# Substitutions in a minibinder against a peptidase C39-like protein

The target was a peptidase C39-like domain-containing protein from Rhodobacterales.

Target sequence: MNRRDVLGGGAAACIATTMPGLARAGAAHGCYRAQPGEVRCQVGFPDAPFIDPQDCRSSCWANCLAYVLTGYGMSVSAGSVLWHMRRTGACGRDNDAARLMAATGGWVDDTGRSFLVTARRLGDLAAETPSQEAFAPLVEALSARPLIVGSAGHSMVLTEMSYVDAPGRPMRPETLTLRDPWTGTANLRHLAPAEAPERLFAVDIRIRRM

Starting binder sequence: MLDVKYTLEKVEDLDGKPLYRIEFIFYYEDGTVDASRKFFVPREDFTEEDRKLLEEVERKLKELFRKYRR

A model of the two together, with the target as the first chain:
Amino acid sequence: MNRRDVLGGGAAACIATTMPGLARAGAAHGCYRAQPGEVRCQVGFPDAPFIDPQDCRSSCWANCLAYVLTGYGMSVSAGSVLWHMRRTGACGRDNDAARLMAATGGWVDDTGRSFLVTARRLGDLAAETPSQEAFAPLVEALSARPLIVGSAGHSMVLTEMSYVDAPGRPMRPETLTLRDPWTGTANLRHLAPAEAPERLFAVDIRIRRM
Amino acid sequence: MLDVKYTLEKVEDLDGKPLYRIEFIFYYEDGTVDASRKFFVPREDFTEEDRKLLEEVERKLKELFRKYRR
Repeated sequence: MNRRDVLGGGAAACIATTMPGLARAGAAHGCYRAQPGEVRCQVGFPDAPFIDPQDCRSSCWANCLAYVLTGYGMSVSAGSVLWHMRRTGACGRDNDAARLMAATGGWVDDTGRSFLVTARRLGDLAAETPSQEAFAPLVEALSARPLIVGSAGHSMVLTEMSYVDAPGRPMRPETLTLRDPWTGTANLRHLAPAEAPERLFAVDIRIRRM
Repeated sequence: MLDVKYTLEKVEDLDGKPLYRIEFIFYYEDGTVDASRKFFVPREDFTEEDRKLLEEVERKLKELFRKYRR
């Protein structure tokens, strides 16, 4: 993938039609030259709405899935996610990449609309040794939709990412902007440097209406 | 306690057009970012009045945060 192709204005024009629940959030991305030889880029949804906070009758991964499905315009609560997937809530932070992958299949939202979900794990967002093969698909996905990210013990929604594109250097994320359902933290926040988990997974959730 | 700062950075778009990148950052005492908002304006369109407005917005927000901190 060409670095310039990832951040062309065409991606911004497509986002409102695929994510009607985020239309008011507005897709924003683009690149600028901060200093000679250094291009800085940002991709995602800077005005993304708040995520519903987790309580004992929900769970972080379920709140994140409900958030993304609602972004597509489906009426889906965290409780509906748990019911659909035959799980119960959790009082603490939790995370289950395998559970999120199991979301693939047929769904009915709370107003009776049928849709298909495809869940796909993207590459890891390892802070120390980013994979170039994993980076481009991540940027492409985030230009169209929020992603579910997490590591051991916690799931969050990635709504925006910045990165640096400089000659001779691999591209990697610099700032990850999150909607965090855990009530012990801010809803909108950046991933803190101390949280730099060695394996931060990302899950891409797509739907098709029936 | 929540605080705020803004930055005003000279940058260019990919075609070399001169811009300012303006960012307001809301953060806690431990440095955790609560929110930020970024936008670009052409440098030729940016006035001294605009700069004064940015400074005033930052100052008034700091005043409110100090008044209602918990």

All structures were computed, and every binding outcome was inferred from them rather than measured.

Trial 1. The starting binder, as the current lead, received valine in place of Asp34, phenylalanine in place of Lys38 and tryptophan in place of Phe40, all in its third strand. Asp34 had grazed target Ala186, Leu188 and Arg189, Lys38 had rested against target Gln42, and Phe40 against target Tyr32. The variant was predicted to be about equally effective and was not retained. The new side chains kept much the same partners, although the pose shifted and binder Arg37 traded its salt bridge with target Asp47 for one with Glu160, near the like charge of target Arg179.

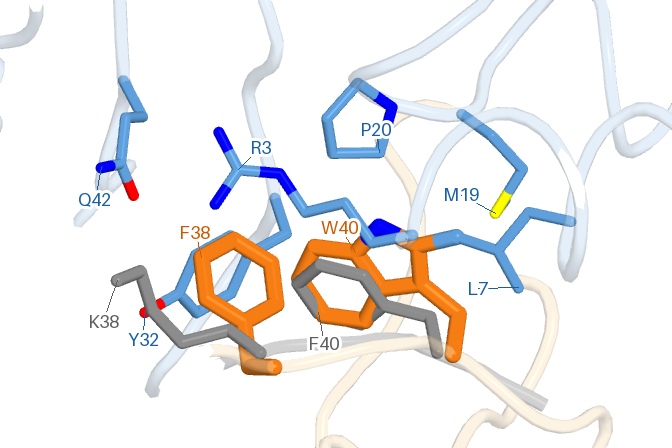
Phe38 and Trp40 near target Arg3, Tyr32 and Gln42, with the old binder superposed on the new pose (old side chains gray, new ones orange, target residues blue). Dashes in these pictures mark polar contacts in a single prediction; the text counts only contacts that most of the models share.

Trial 2. Tryptophan was introduced in place of Arg21, a second-strand residue that lay against target Tyr32 and hydrogen-bonded to it. With this substitution, contact with the target was expected to weaken sharply, and the variant was dropped. It could not be placed reliably on the target. The rigid indole probably could not reproduce arginine's combination of flexible reach and a hydrogen-bonding tip.

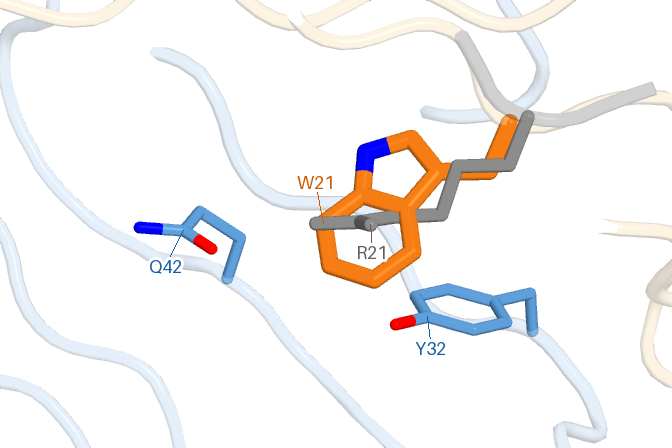
Tryptophan in place of Arg21, with target Tyr32 and Gln42.

Trial 3. Asparagine was placed in the first strand instead of Glu12, whose backbone was hydrogen-bonded to that of target Arg33. Incorporating it was predicted to reduce affinity, and it was rejected. No dependable pose emerged. Asparagine can make the same backbone bond, but it favors strands less than glutamate and may have loosened the pairing.

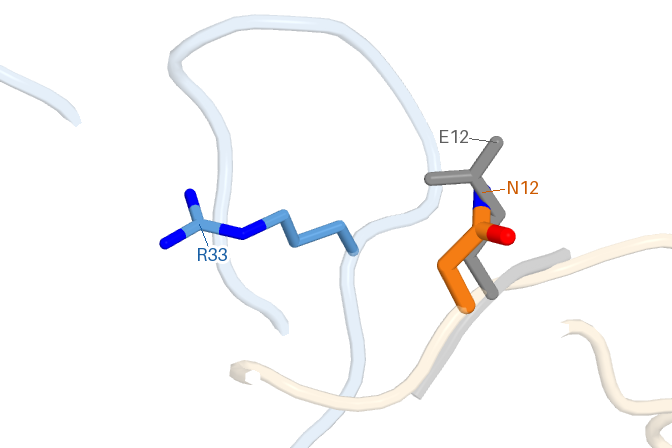
Asparagine in place of Glu12, with target Arg33.

Trial 4. Isoleucine was tested in place of Ala35, which only brushed target Leu188 from the third strand. The variant was modelled as a comparable binder, and alanine stayed. Ile35 lay against target Leu188, Arg189 and His190, and binder Ser36 gained hydrogen bonding to His190. Binder Val33 lost its contact with that histidine, which may have offset these gains.

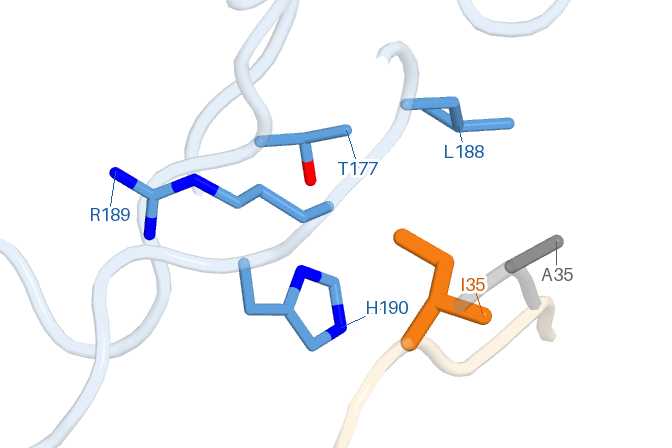
Isoleucine in place of Ala35, with target Thr177, Leu188, Arg189 and His190.

Trial 5. This trial combined glutamine in place of Lys10, arginine in place of Glu12 and leucine in place of Arg21. Lys10 had skimmed target Ala34, Glu12 had paired with the backbone of target Arg33, and Arg21 had bonded to target Tyr32. When all three were applied, binding was expected to weaken, so none was kept. The pose was uncertain. Losing the Arg21 hydrogen bond or placing a positive charge beside Arg33 could each have contributed.

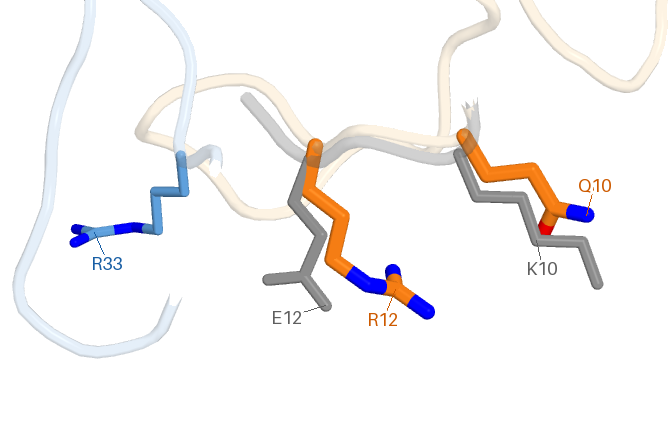
Glutamine in place of Lys10 and arginine in place of Glu12, with target Arg33.

Trial 6. Threonine was introduced in place of Lys38, which rested against target Gln42. The computed affinity was essentially unaltered, and the current lead stood. The pose shifted and the shorter Thr38 made no consistent target contact, suggesting that lysine's contact with Gln42 had been worth little.

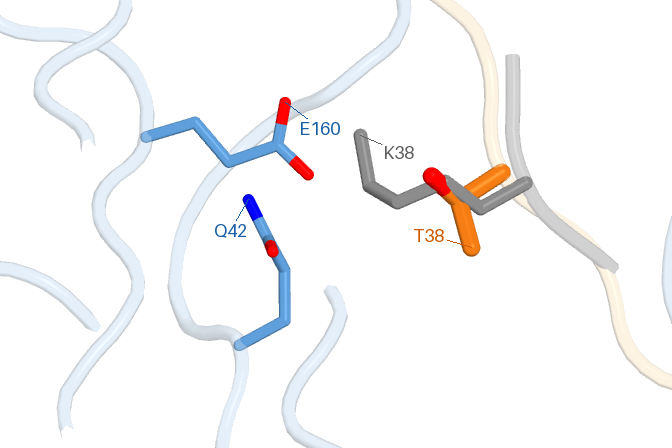
Threonine in place of Lys38, with target Gln42 and Glu160.

Trial 7. The binder received tryptophan in place of Glu12, leucine in place of Asp34 and aspartate in place of Lys38. The old residues had, respectively, paired with the backbone of target Arg33, grazed the region around target Leu188 and leaned on target Gln42. This variant was predicted to be a much stronger binder and became the current lead. Trp12 kept the backbone bond and laid its ring against target Arg33 and Ala34, Leu34 met target Ala186, and Asp38 formed a salt bridge with target Arg3. Binder Val33 gained a backbone bond with target His190, while binder Arg37 left target Asp47 for Glu160 and settled against Pro46. Added nonpolar contact and complementary charge plausibly both helped, but the trial could not apportion credit.

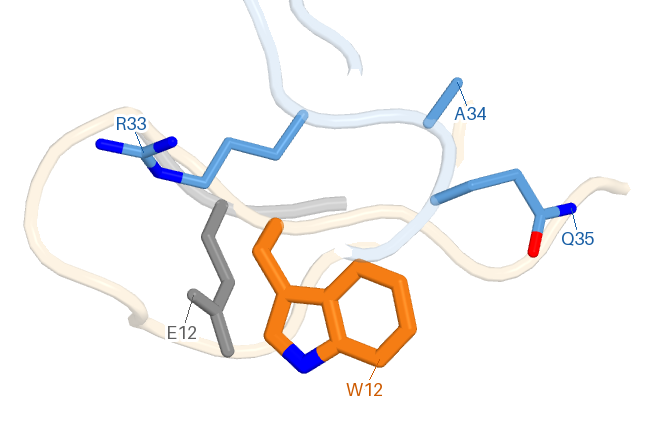
Tryptophan in place of Glu12, with target Arg33, Ala34 and Gln35.

Trial 8. Methionine was tested in place of Leu14, a loop residue nestled against target Cys31, Tyr32 and Val39. Binding was expected to persist largely unchanged, and leucine was retained. Met14 kept those partners, also touched target Arg33 and showed a backbone hydrogen bond to it. Either nonpolar side chain apparently suited this patch.

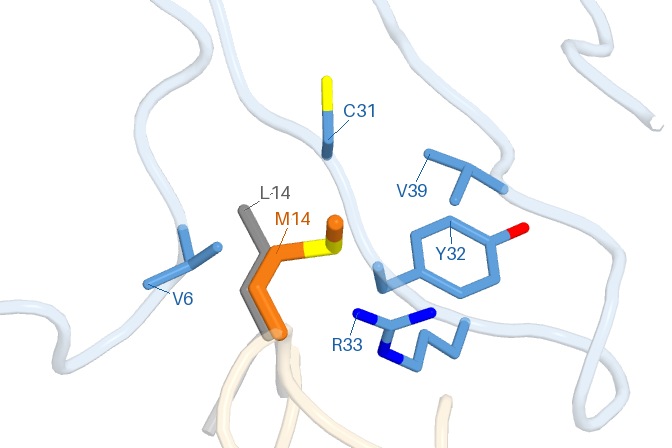
Methionine in place of Leu14, with target Val6, Cys31, Tyr32, Arg33 and Val39.

Trial 9. Tryptophan was introduced in place of Asp38, the salt-bridge partner of target Arg3. Incorporating it lowered the predicted affinity, and it was discarded. Trp38 lay against target Gln42 instead, a contact that seemingly did not compensate for the lost charge pair.

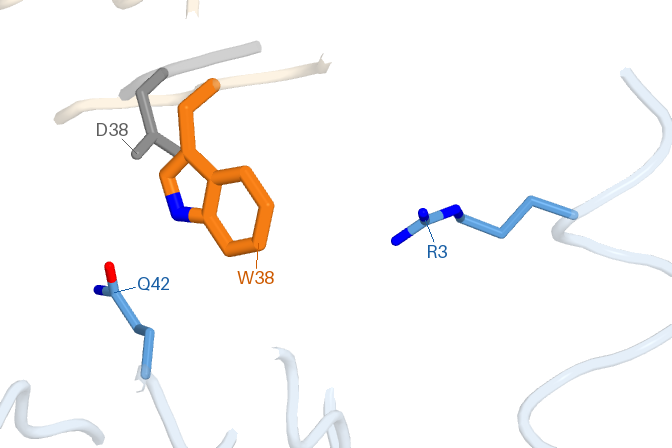
Tryptophan in place of Asp38, with target Arg3 and Gln42.

Trial 10. Tyrosine was tested in place of Asp38, again starting from the salt bridge with target Arg3. The variant was modelled as a weaker binder and was set aside. Tyr38 also turned to target Gln42, and the backbone bond between binder Val33 and target His190 disappeared. Both aromatic substitutions thus suggested that the negative charge was useful in this lead.

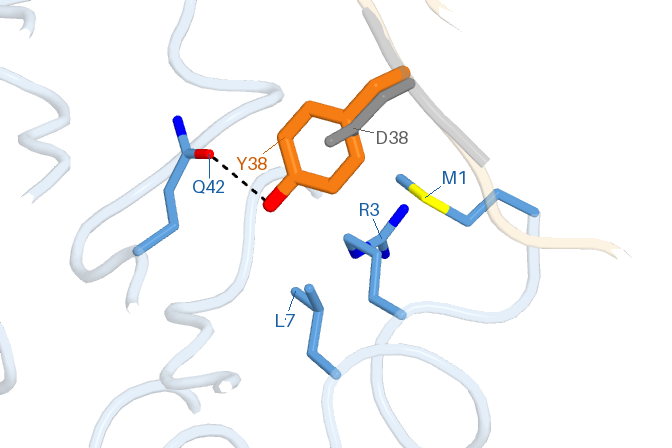
Tyrosine in place of Asp38, with target Met1, Arg3, Leu7 and Gln42.

Trial 11. Glutamate was placed in the first strand instead of Asp13, which made only glancing contact with target Arg33. With this substitution, binding was expected to weaken greatly, and aspartate stayed. No trustworthy pose was obtained. The contacts did not explain so large an effect from a side chain of the same charge and only one carbon longer.

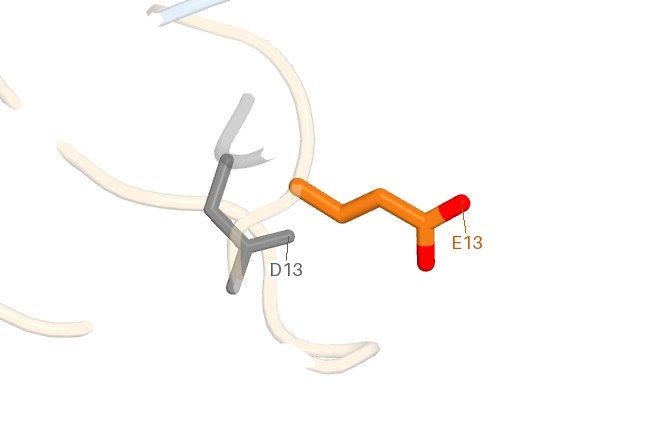
Glutamate in place of Asp13, with the variant superposed on the earlier design's pose and no target residue near enough to draw.

Trial 12. Tyrosine was introduced in place of Glu9, a first-strand residue at the fringe of target Tyr32 and Ala34. It left the predicted affinity about the same and was not adopted. Tyr9 found no stable target contact. In the third strand, the backbone bond to target His190 passed from binder Val33 to Leu34, and Ser36 also bonded to His190. Binder Leu34 gained contact with target Arg189 as Ala35 lost contact with target Leu188, so the exchanges appeared to balance.

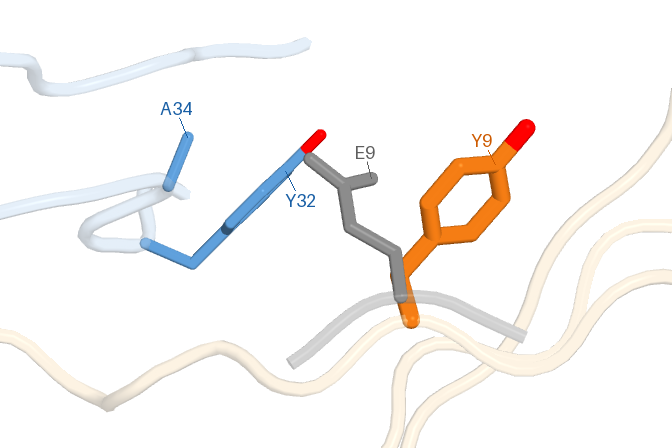
Tyrosine in place of Glu9, with target Tyr32 and Ala34.

Trial 13. Leucine was tested alone in place of Arg21, which both touched and hydrogen-bonded to target Tyr32. The variant was predicted to be a far weaker binder and was rejected. Leu21 still touched Tyr32 but could not hydrogen-bond to it. Binder Phe40 reached target Arg3, whereas Val33 lost its bond to target His190 and Arg37 its contact with target Pro46. Together with the tryptophan result, this implied that nonpolar bulk could not stand in for arginine's polar tip.

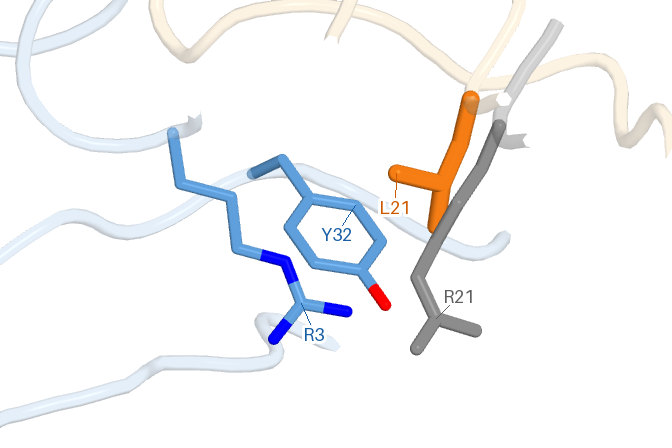
Leucine in place of Arg21, with target Arg3 and Tyr32.

Trial 14. Isoleucine was introduced in place of Phe65, a helix residue without sustained target contact. When it was applied, binding was expected to strengthen, and the variant became the current lead. Ile65 likewise stayed off the target, but the pose shifted. Binder Leu34 took over the backbone bond to target His190 from Val33, and Ala35 drew back from target Leu188. A similar exchange had brought no gain in trial 12, so the contacts did not account for the result; altered packing within the binder was one possibility.

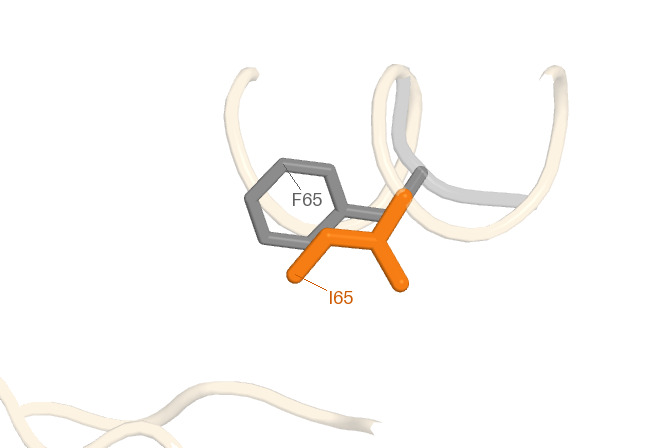
Isoleucine in place of Phe65, with no target residue near enough to draw.

Trial 15. Tryptophan was tested in place of Ala35, which now lightly touched target Leu188, Arg189 and His190. Incorporating it was predicted to boost affinity, and it was carried into the current lead. Trp35 lay against Leu188 and His190, and binder Arg37 was no longer close to the like charge of target Arg179. The broad ring probably covered this surface well. Isoleucine had given no gain here, though in an earlier lead, so either side-chain shape or context may have mattered.

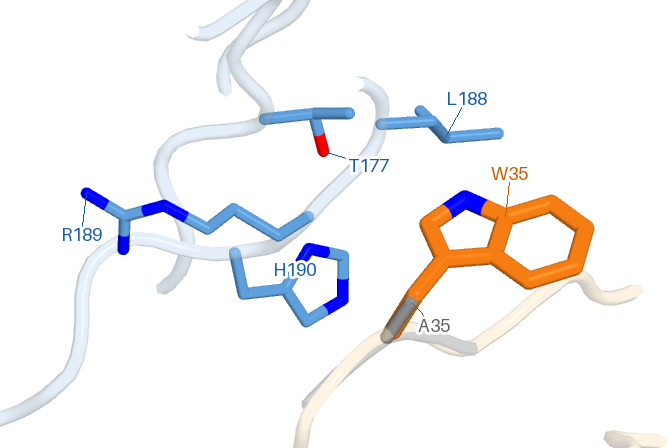
Tryptophan in place of Ala35, with target Thr177, Leu188, Arg189 and His190.

Trial 16. This trial combined tyrosine in place of Trp12, histidine in place of Val33 and glutamine in place of Phe39. Trp12 had covered target Arg33 and Ala34, loop residue Val33 had brushed target His190, and third-strand Phe39 had no regular target contact. The variant was modelled as a weaker binder and was not kept. The pose shifted, and Tyr12 preserved the backbone bond to Arg33 but lost the ring contacts. His33 remained marginal and Gln39 stayed off the target. The smaller ring was a plausible cause, although removing Phe39 could also have disturbed the binder's fold.

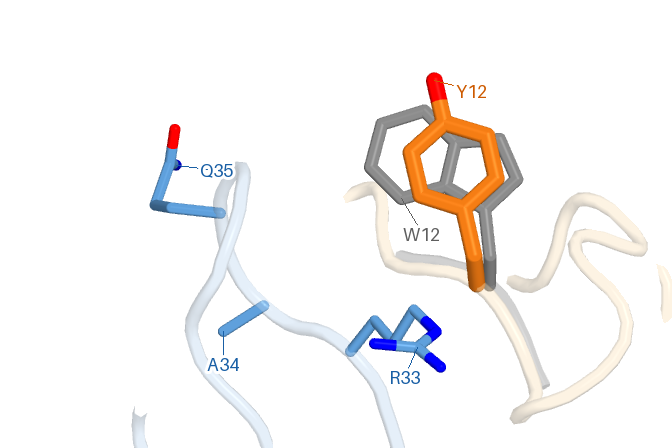
Tyrosine in place of Trp12, with target Arg33, Ala34 and Gln35.

The best design was that of trial 15, carrying Trp12, Leu34, Trp35, Asp38 and Ile65. Its interface was modelled with confidence, and it was predicted to bind far better than the starting design.

Final binder sequence: MLDVKYTLEKVWDLDGKPLYRIEFIFYYEDGTVLWSRDFFVPREDFTEEDRKLLEEVERKLKELIRKYRR

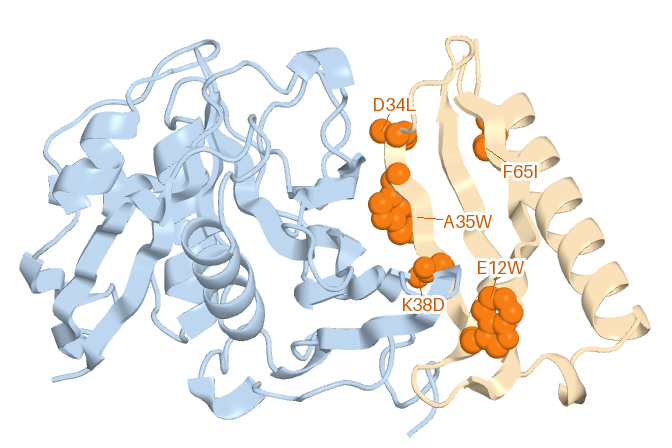
The final complex, with the target pale blue, the binder pale orange and side chains that differ from the start as orange spheres.

Overall, the predictions favored a binder that paired its backbone with two target strands. At the strand bearing target Tyr32 and Arg33, binder position 12 supplied backbone bonding and, as tryptophan, a broad ring over Arg33 and Ala34. Binder Val11, Phe40 and a nonpolar residue at position 14 surrounded Tyr32, with Arg21 adding a hydrogen bond. At the strand bearing target Leu188 and His190, binder Leu34 and Ser36 provided hydrogen bonds through the backbone and Trp35 provided aromatic cover. Binder Arg37 supplied a positive charge for target Glu160 and also engaged Pro46.

The predictions preferred aspartate to aromatics at binder position 38, although its salt bridge with target Arg3 was not among the final design's main contacts, and isoleucine to phenylalanine at position 65, away from the interface. They disfavored leucine or tryptophan in place of Arg21, asparagine at position 12 and glutamate in place of Asp13.